# Side-chain requirements for a nanobody against an ImmA/IrrE metallo-endopeptidase

The target was an ImmA/IrrE family metallo-endopeptidase from Agathobaculum desmolans. Its binding site combined the edge of a β-strand with neighbouring loops carrying proline, phenylalanine and lysine side chains.

Target sequence: MQKISKKPLPSAIEQIRLDLKSGSADYASAVERLLAECSVPAVPGVTPVVAIAERLGFGVYSANFKNADAVCTMCDAFSPVKPFNQRRVIVVNANEQAIGKQLAIAHELGHFMLHCSDTHEFYERLPKELHSGRRSQQEDEANRFATELLMPKRAVRVALEDLQFSLMSVKACFLSKTFLVSEKMALKRLEEIENL

Starting nanobody sequence: QVQLVESGGGLVQAGGSLRLSCAASGFTSDGKLIGWYRQAPGKEREFVAAIDLTDGTTYYADSVKGRFTISRDNAKNTVYLQMNSLKPEDTAVYYCAVMDRDGTLDDDEDTYWGQGTQVTVSS

Folding the sequences together gives this model.
Amino acid sequence: MQKISKKPLPSAIEQIRLDLKSGSADYASAVERLLAECSVPAVPGVTPVVAIAERLGFGVYSANFKNADAVCTMCDAFSPVKPFNQRRVIVVNANEQAIGKQLAIAHELGHFMLHCSDTHEFYERLPKELHSGRRSQQEDEANRFATELLMPKRAVRVALEDLQFSLMSVKACFLSKTFLVSEKMALKRLEEIENL
Amino acid sequence: QVQLVESGGGLVQAGGSLRLSCAASGFTSDGKLIGWYRQAPGKEREFVAAIDLTDGTTYYADSVKGRFTISRDNAKNTVYLQMNSLKPEDTAVYYCAVMDRDGTLDDDEDTYWGQGTQVTVSS
């Protein structure tokens, strides 16, 4: 018998996490299943990352980091974390703008779905900038998940139905506003989905 | 010995303001957090706001962000919670607590609680 266990998740959510970790589900299909479990419709719009985090058992908080070089922190702990009295915690820097907050929370949810387990605690600190351009595999995986979560394939395709003849810059600007992501991120996603 | 004394609670109309005080003594400030928590009848105690006594970092629950401000007076070792734009759902007993920043809340063994002060917001 395990002596220490974390708060249980709905079985459907835990199966998504297992499928991701085993490689039996790709990120796009896993995100579609997660959004369905969270009752998020497959339509263009801002992904409700705070509501999704809360559905997964996270408390989401803001902080004025005085000496912070971080955009966001996250933990998945066995015991309630000070000062929040929650085992799953995301803290966003209060100075982050809406686009930055969206990406930071989505990134930490990526870590939760891909890198957290019942057998150990997880702590993440997302820095504002790195002087080196190299990222770990875990950070790349979390960023991949965040992209799928913020701009789900089906929702993007619906958003572009009336723009099929528009310039790439026009499409990217529209996606940026519709999904509350940066234009750079939107353009990269557009290129991926259109196989460019 | 750690002592925490809350004051400033009371009855106020919706839209009004109150300022809670937590007079804290019996510990050194380095490595400590002081937090405000609240508990409405029939509900679990919930986090409201906290301040790190080492570096002054403040934390807020989403439900109070923009309405509540936590601050401290170093000379008195007192922490304040300024509560503006109060709503009936803010009605609760408010507790202050002191804790080590680097620990976890495991059975509250390393957390010291005040006795609480009642805040009632009428509509």

All structures and binding effects described here were computed, and none was measured. Residues were numbered sequentially along each chain, not by an antibody scheme.

In the starting model, binder Thr58 and Tyr60 formed backbone hydrogen bonds with target Asn64 and Ser62. Target Pro83 lay among binder Leu33, Tyr37, Phe47, Ala50 and Met99, while CDR3 met the adjacent target Lys82. Each variant was made from, and compared with, the best design so far, termed the parent sequence.

## 1. Aspartate 55 to glutamate

Changing aspartate 55 to glutamate in CDR2 left predicted binding about the same. Either acid only grazed target Lys66, so the extra methylene brought no steady charge pairing. The parent sequence was kept.

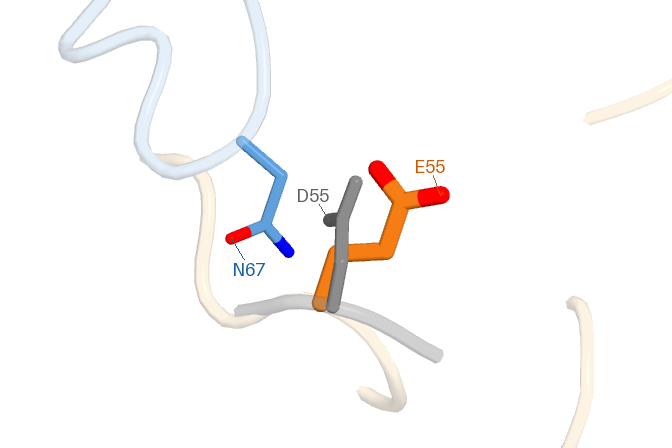
Aspartate 55 to glutamate near target Asn67, with the old side chain in gray, the new one in orange and the target in blue. Each close-up shows one of several predicted models, with close polar atoms joined by dashes; only those that persist from model to model count as bonds in the text.

## 2. Alanine 50 to valine and glycine 103 to threonine

Together, these substitutions were expected to reduce affinity greatly, and both were discarded. Ala50 in CDR2 had rested against target Pro83, and Gly103 in CDR3 had brushed target Lys82. The variant could not be placed reliably on the target. A β-branched side chain may have crowded either position, but the two effects were not separated.

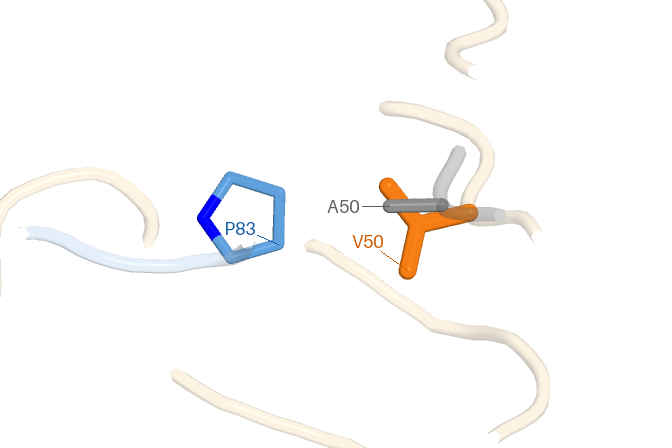
Alanine 50 to valine beside target Pro83.

## 3. Leucine 105 to isoleucine

With leucine 105 changed to isoleucine in CDR3, the modelled interaction was essentially unchanged. Leucine had lain against target Lys82 and Asn85, whereas isoleucine made no lasting contact, suggesting that those contacts contributed little. Leucine was retained.

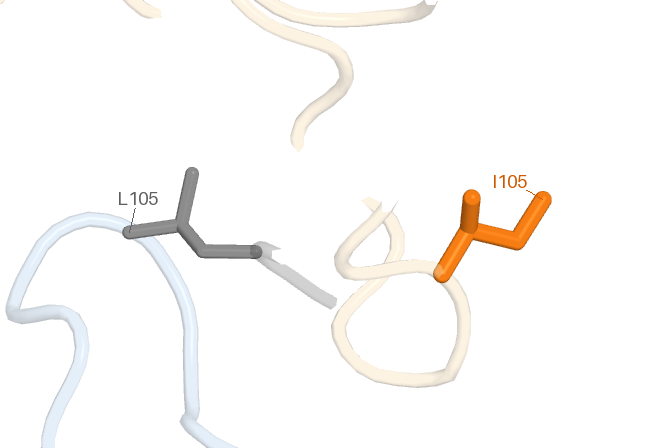
Leucine 105 to isoleucine, with the old binder superimposed on the new pose.

## 4. Threonine 57 to isoleucine

Predicted binding was stronger when threonine 57 in CDR2 became isoleucine. The side chain exchanged contact with target Phe65 for contact with Lys66, whose aliphatic stem plausibly suited a larger, nonpolar neighbour. Binder Thr58 gained a further hydrogen bond to target Asn64 and binder Ala61 met target Tyr61, although binder Leu33 lost touch with Lys82. This variant became the parent sequence.

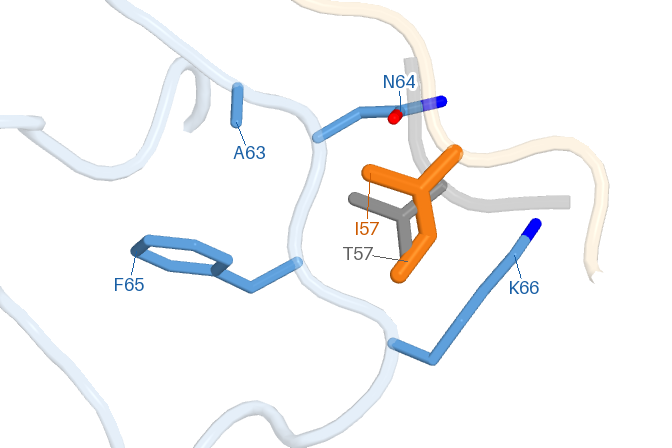
Threonine 57 to isoleucine with target Ala63, Asn64, Phe65 and Lys66.

## 5. Glycine 103 to phenylalanine

Changing glycine 103 to phenylalanine made the modelled interaction far weaker, and glycine was kept. The parent's light contact with target Lys82 gave way to a complex too uncertain to interpret. CDR3 may have needed glycine's small size or backbone freedom here, which would also fit variant 2.

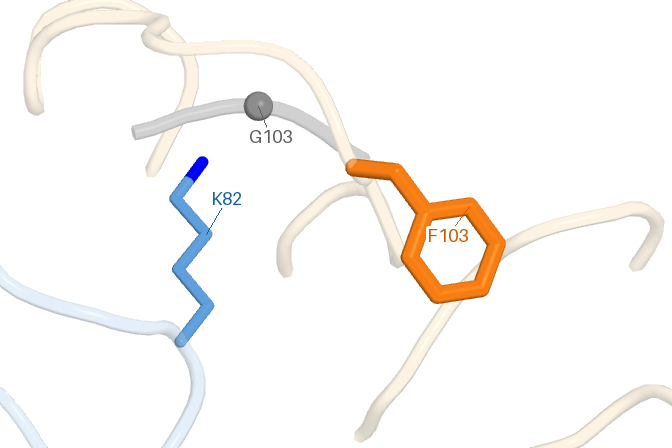
Glycine 103 to phenylalanine near target Lys82, with the variant superimposed on the earlier design's pose.

## 6. Alanine 50 to glycine

The substitution of alanine 50 to glycine was expected to enhance affinity and was carried forward. Removing the methyl group ended this residue's contact with target Pro83, yet binder Asp62 now met target Val60, and the backbone of binder Asp100 hydrogen-bonded to target Lys82. The extra room may have let the surfaces settle together, consistent with the poor result of the valine-containing variant.

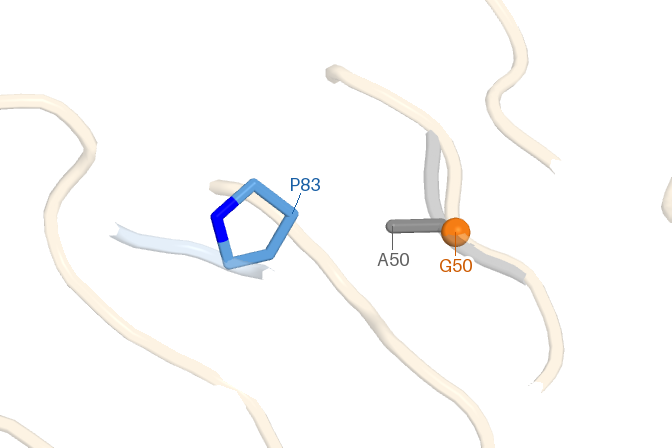
Alanine 50 to glycine beside target Pro83.

## 7. Leucine 33 to isoleucine and threonine 58 to isoleucine

The modelled interaction grew stronger with this pair, and both entered the parent sequence. In CDR1, Ile33 touched target Pro83 as leucine had. In CDR2, Ile58 gave up threonine's side-chain hydrogen bond to target Asn64 but preserved those made by its backbone. Target Lys101 gained a salt bridge with binder Asp62 and no longer lay near the like-charged binder Lys65. Better electrostatics may have explained the gain, which could not be assigned to either substitution alone.

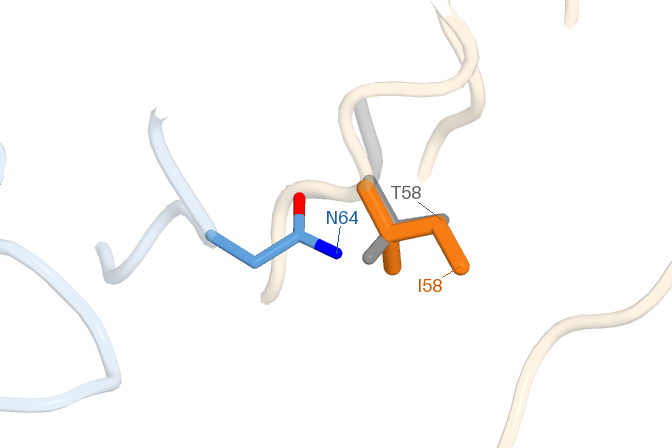
Threonine 58 to isoleucine beside target Asn64.

## 8. Isoleucine 33 to threonine, aspartate 55 to glutamate, glycine 56 to phenylalanine and tyrosine 59 to histidine

Predicted binding was much weaker with these four substitutions, and none was kept. In the parent sequence, Ile33 had contacted target Pro83 and Tyr59 had covered target Ala63 and Phe84, while Asp55 and Gly56 only skimmed the target loop around Lys66. No dependable binding arrangement emerged. Because Glu55 had been tolerated earlier, likelier causes were reduced nonpolar packing at positions 33 and 59 or added bulk at 56.

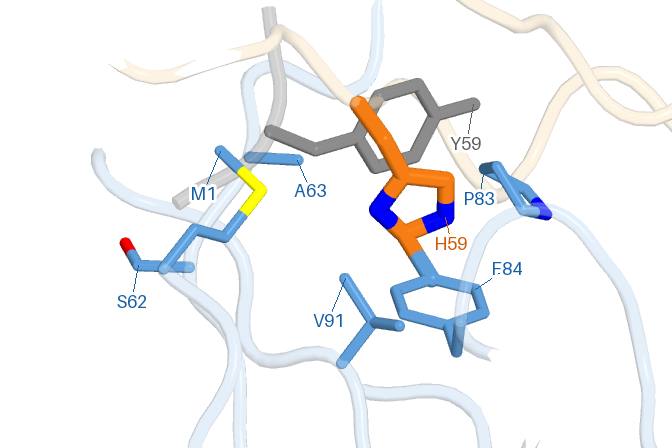
Tyrosine 59 to histidine among target residues including Ser62, Ala63, Pro83, Phe84 and Val91.

## 9. Aspartate 102 to glutamine

Changing aspartate 102 to glutamine in CDR3 had no appreciable effect on predicted affinity. Aspartate had lacked a stable partner and glutamine scarcely reached target Lys82, so the charge appeared dispensable. The parent sequence stood.

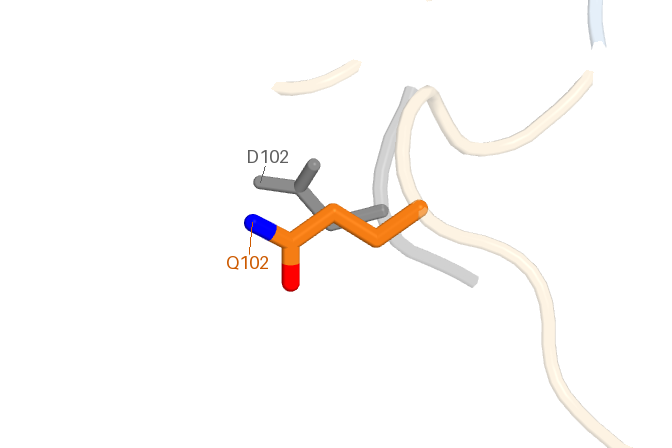
Aspartate 102 to glutamine in the binder.

## 10. Glutamate 109 to aspartate

Predicted binding stayed level when glutamate 109 in CDR3 was shortened to aspartate. Neither residue engaged the target consistently. Neighbouring binder Asp110 gained a salt bridge with target Lys82 without evident benefit, and the variant was not adopted.

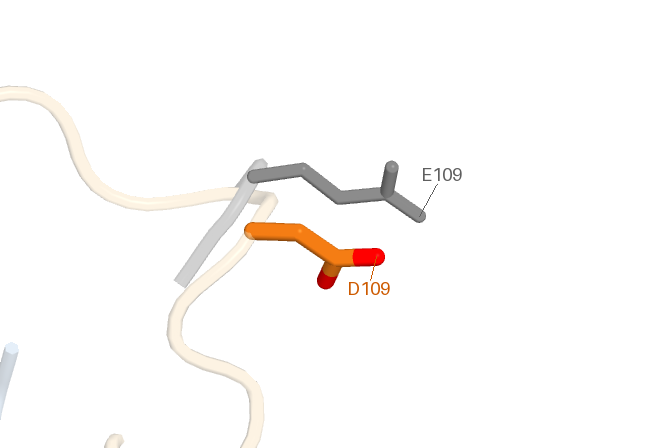
Glutamate 109 to aspartate in the binder.

## 11. Aspartate 30 to glutamate

Lengthening aspartate 30 to glutamate in CDR1 left the modelled interaction much as it was. The charge was conserved, and neither side chain held a contact with the target. Aspartate was kept.

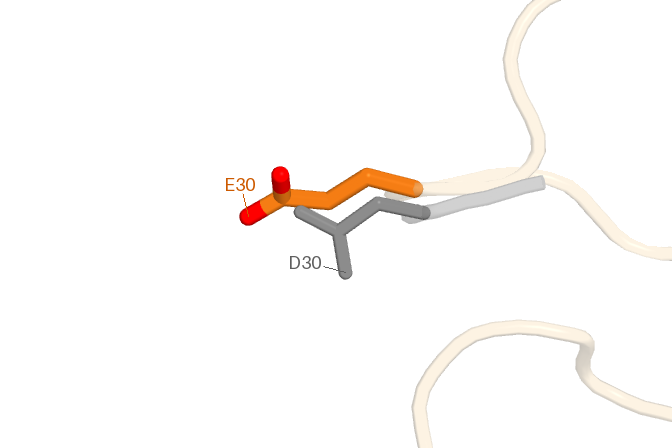
Aspartate 30 to glutamate in the binder.

## 12. Isoleucine 33 to glycine and isoleucine 57 to valine

This combination was expected to reduce affinity sharply and was rejected. Val57 still lay against target Lys66, but Gly33 no longer reached target Pro83. Binder Met99 and Asp100 also lost their contacts with target Lys82. The pattern suggested that Ile33 both covered the proline and supported CDR3, although its removal was not tested alone.

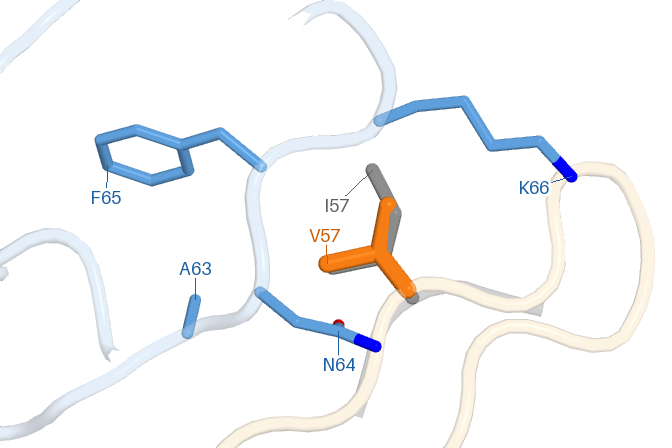
Isoleucine 57 to valine with target Ala63, Asn64, Phe65 and Lys66.

## 13. Arginine 101 to glutamate, aspartate 102 to glutamine, leucine 105 to alanine and glutamate 109 to aspartate

Predicted binding was stronger with these CDR3 substitutions, and all four were carried forward. Arg101 had grazed target Lys82, whereas Glu101 made no persistent contact. Ala105 met target Pro80, replacing leucine's contact with Lys82. Gln102 again brushed Lys82, and Asp109 remained without a partner.

The salt bridge from binder Asp110 to target Lys82 reappeared, but it had brought no gain in variant 10, and Gln102 alone had also been neutral. Relief of repulsion between binder Arg101 and target Lys82, a better fit of alanine, or a joint effect were all plausible.

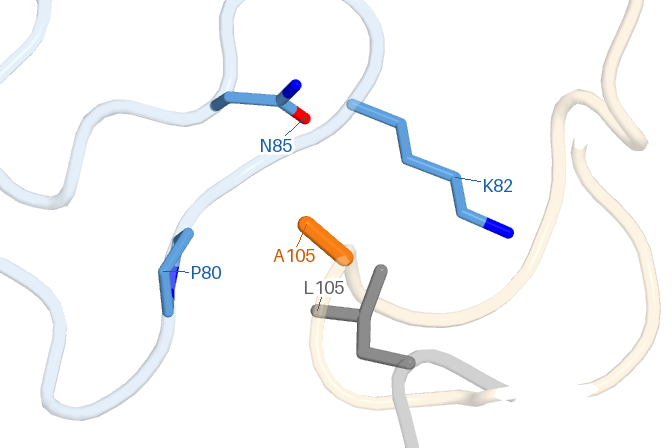
Leucine 105 to alanine with target Pro80, Lys82 and Asn85, the old binder being superimposed on the new pose.

## 14. Isoleucine 58 to serine and glycine 103 to serine

The modelled interaction became weaker with the two serines, and neither was retained. Ser58 added a side-chain hydrogen bond to target Asn64, while Ser103 and binder Thr111 each formed one with target Lys82. However, the salt bridges from binder Asp62 and Asp110 disappeared, and binder Lys65 left target Ser62 and again approached target Lys101. The new hydrogen bonds apparently did not compensate for these losses.

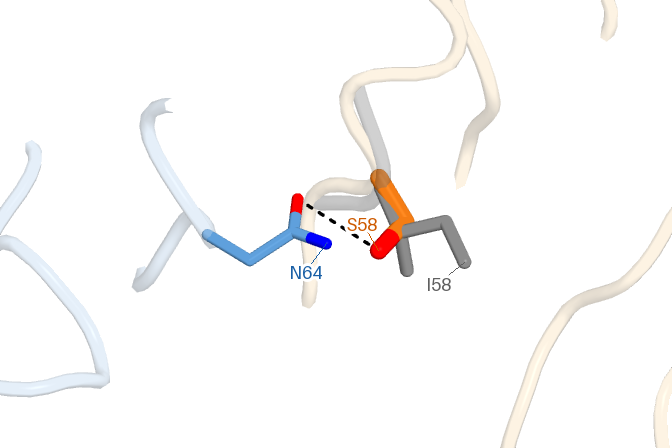
Isoleucine 58 to serine beside target Asn64.

## 15. Threonine 104 to isoleucine

Changing threonine 104 to isoleucine in CDR3 was expected to reduce affinity, so threonine stayed. It had made only glancing contact with target Lys82, whereas isoleucine lay against target Val81 and Tyr123. These added nonpolar contacts did not explain the decline.

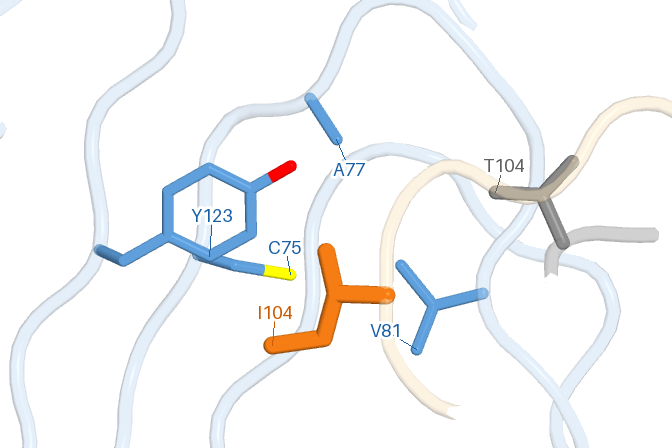
Threonine 104 to isoleucine with target Cys75, Ala77, Val81 and Tyr123, the old binder being superimposed on the new pose.

## The resulting design

Variant 13 was the best overall, with a confidently modelled interface and far stronger predicted binding than the starting nanobody. It had acquired Ile33, Gly50, Ile57, Ile58, Glu101, Gln102, Ala105 and Asp109.

Final sequence: QVQLVESGGGLVQAGGSLRLSCAASGFTSDGKIIGWYRQAPGKEREFVAGIDLTDGIIYYADSVKGRFTISRDNAKNTVYLQMNSLKPEDTAVYYCAVMDEQGTADDDDDTYWGQGTQVTVSS

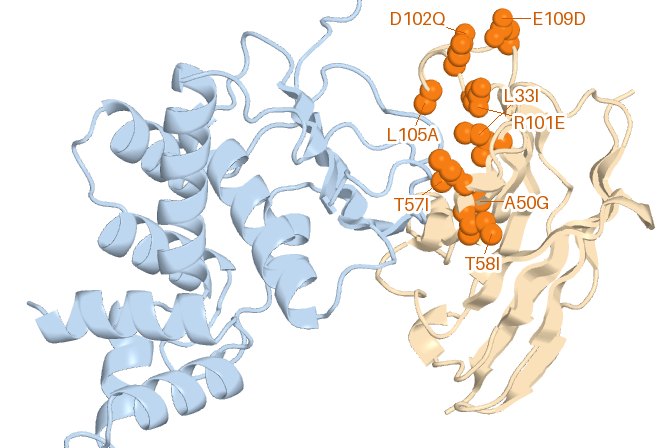
The whole final complex, with the target in pale blue, the binder in pale orange and side chains differing from the start as orange spheres.

## What the predictions favored

The predictions favored a largely nonpolar cradle for target Pro83 and Phe84, built from binder Ile33, Tyr37, Phe47, Tyr59 and Met99, with glycine leaving room at position 50. Along the target strand, binder Ile58, Tyr60 and Asp62 made backbone hydrogen bonds with Asn64, Ser62 and Val60. Isoleucine was preferred to threonine at binder position 57, and no hydroxyl was needed at 58. Binder Asp62 and Asp110 supplied acidic partners for target Lys101 and Lys82. The roles of positions never varied rested on modelled contacts alone.

Conservative changes at binder positions 30, 55 and 109 made little difference on their own. The predictions argued against bulk at position 103 and against isoleucine at 104. Less directly, through combined substitutions, they disfavored a larger residue at 50 and a small or polar one at 33. Extra hydrogen bonds or nonpolar contacts were not sufficient in themselves: the favored design kept the proline enclosed, the backbones paired and both of those target lysines matched with acids.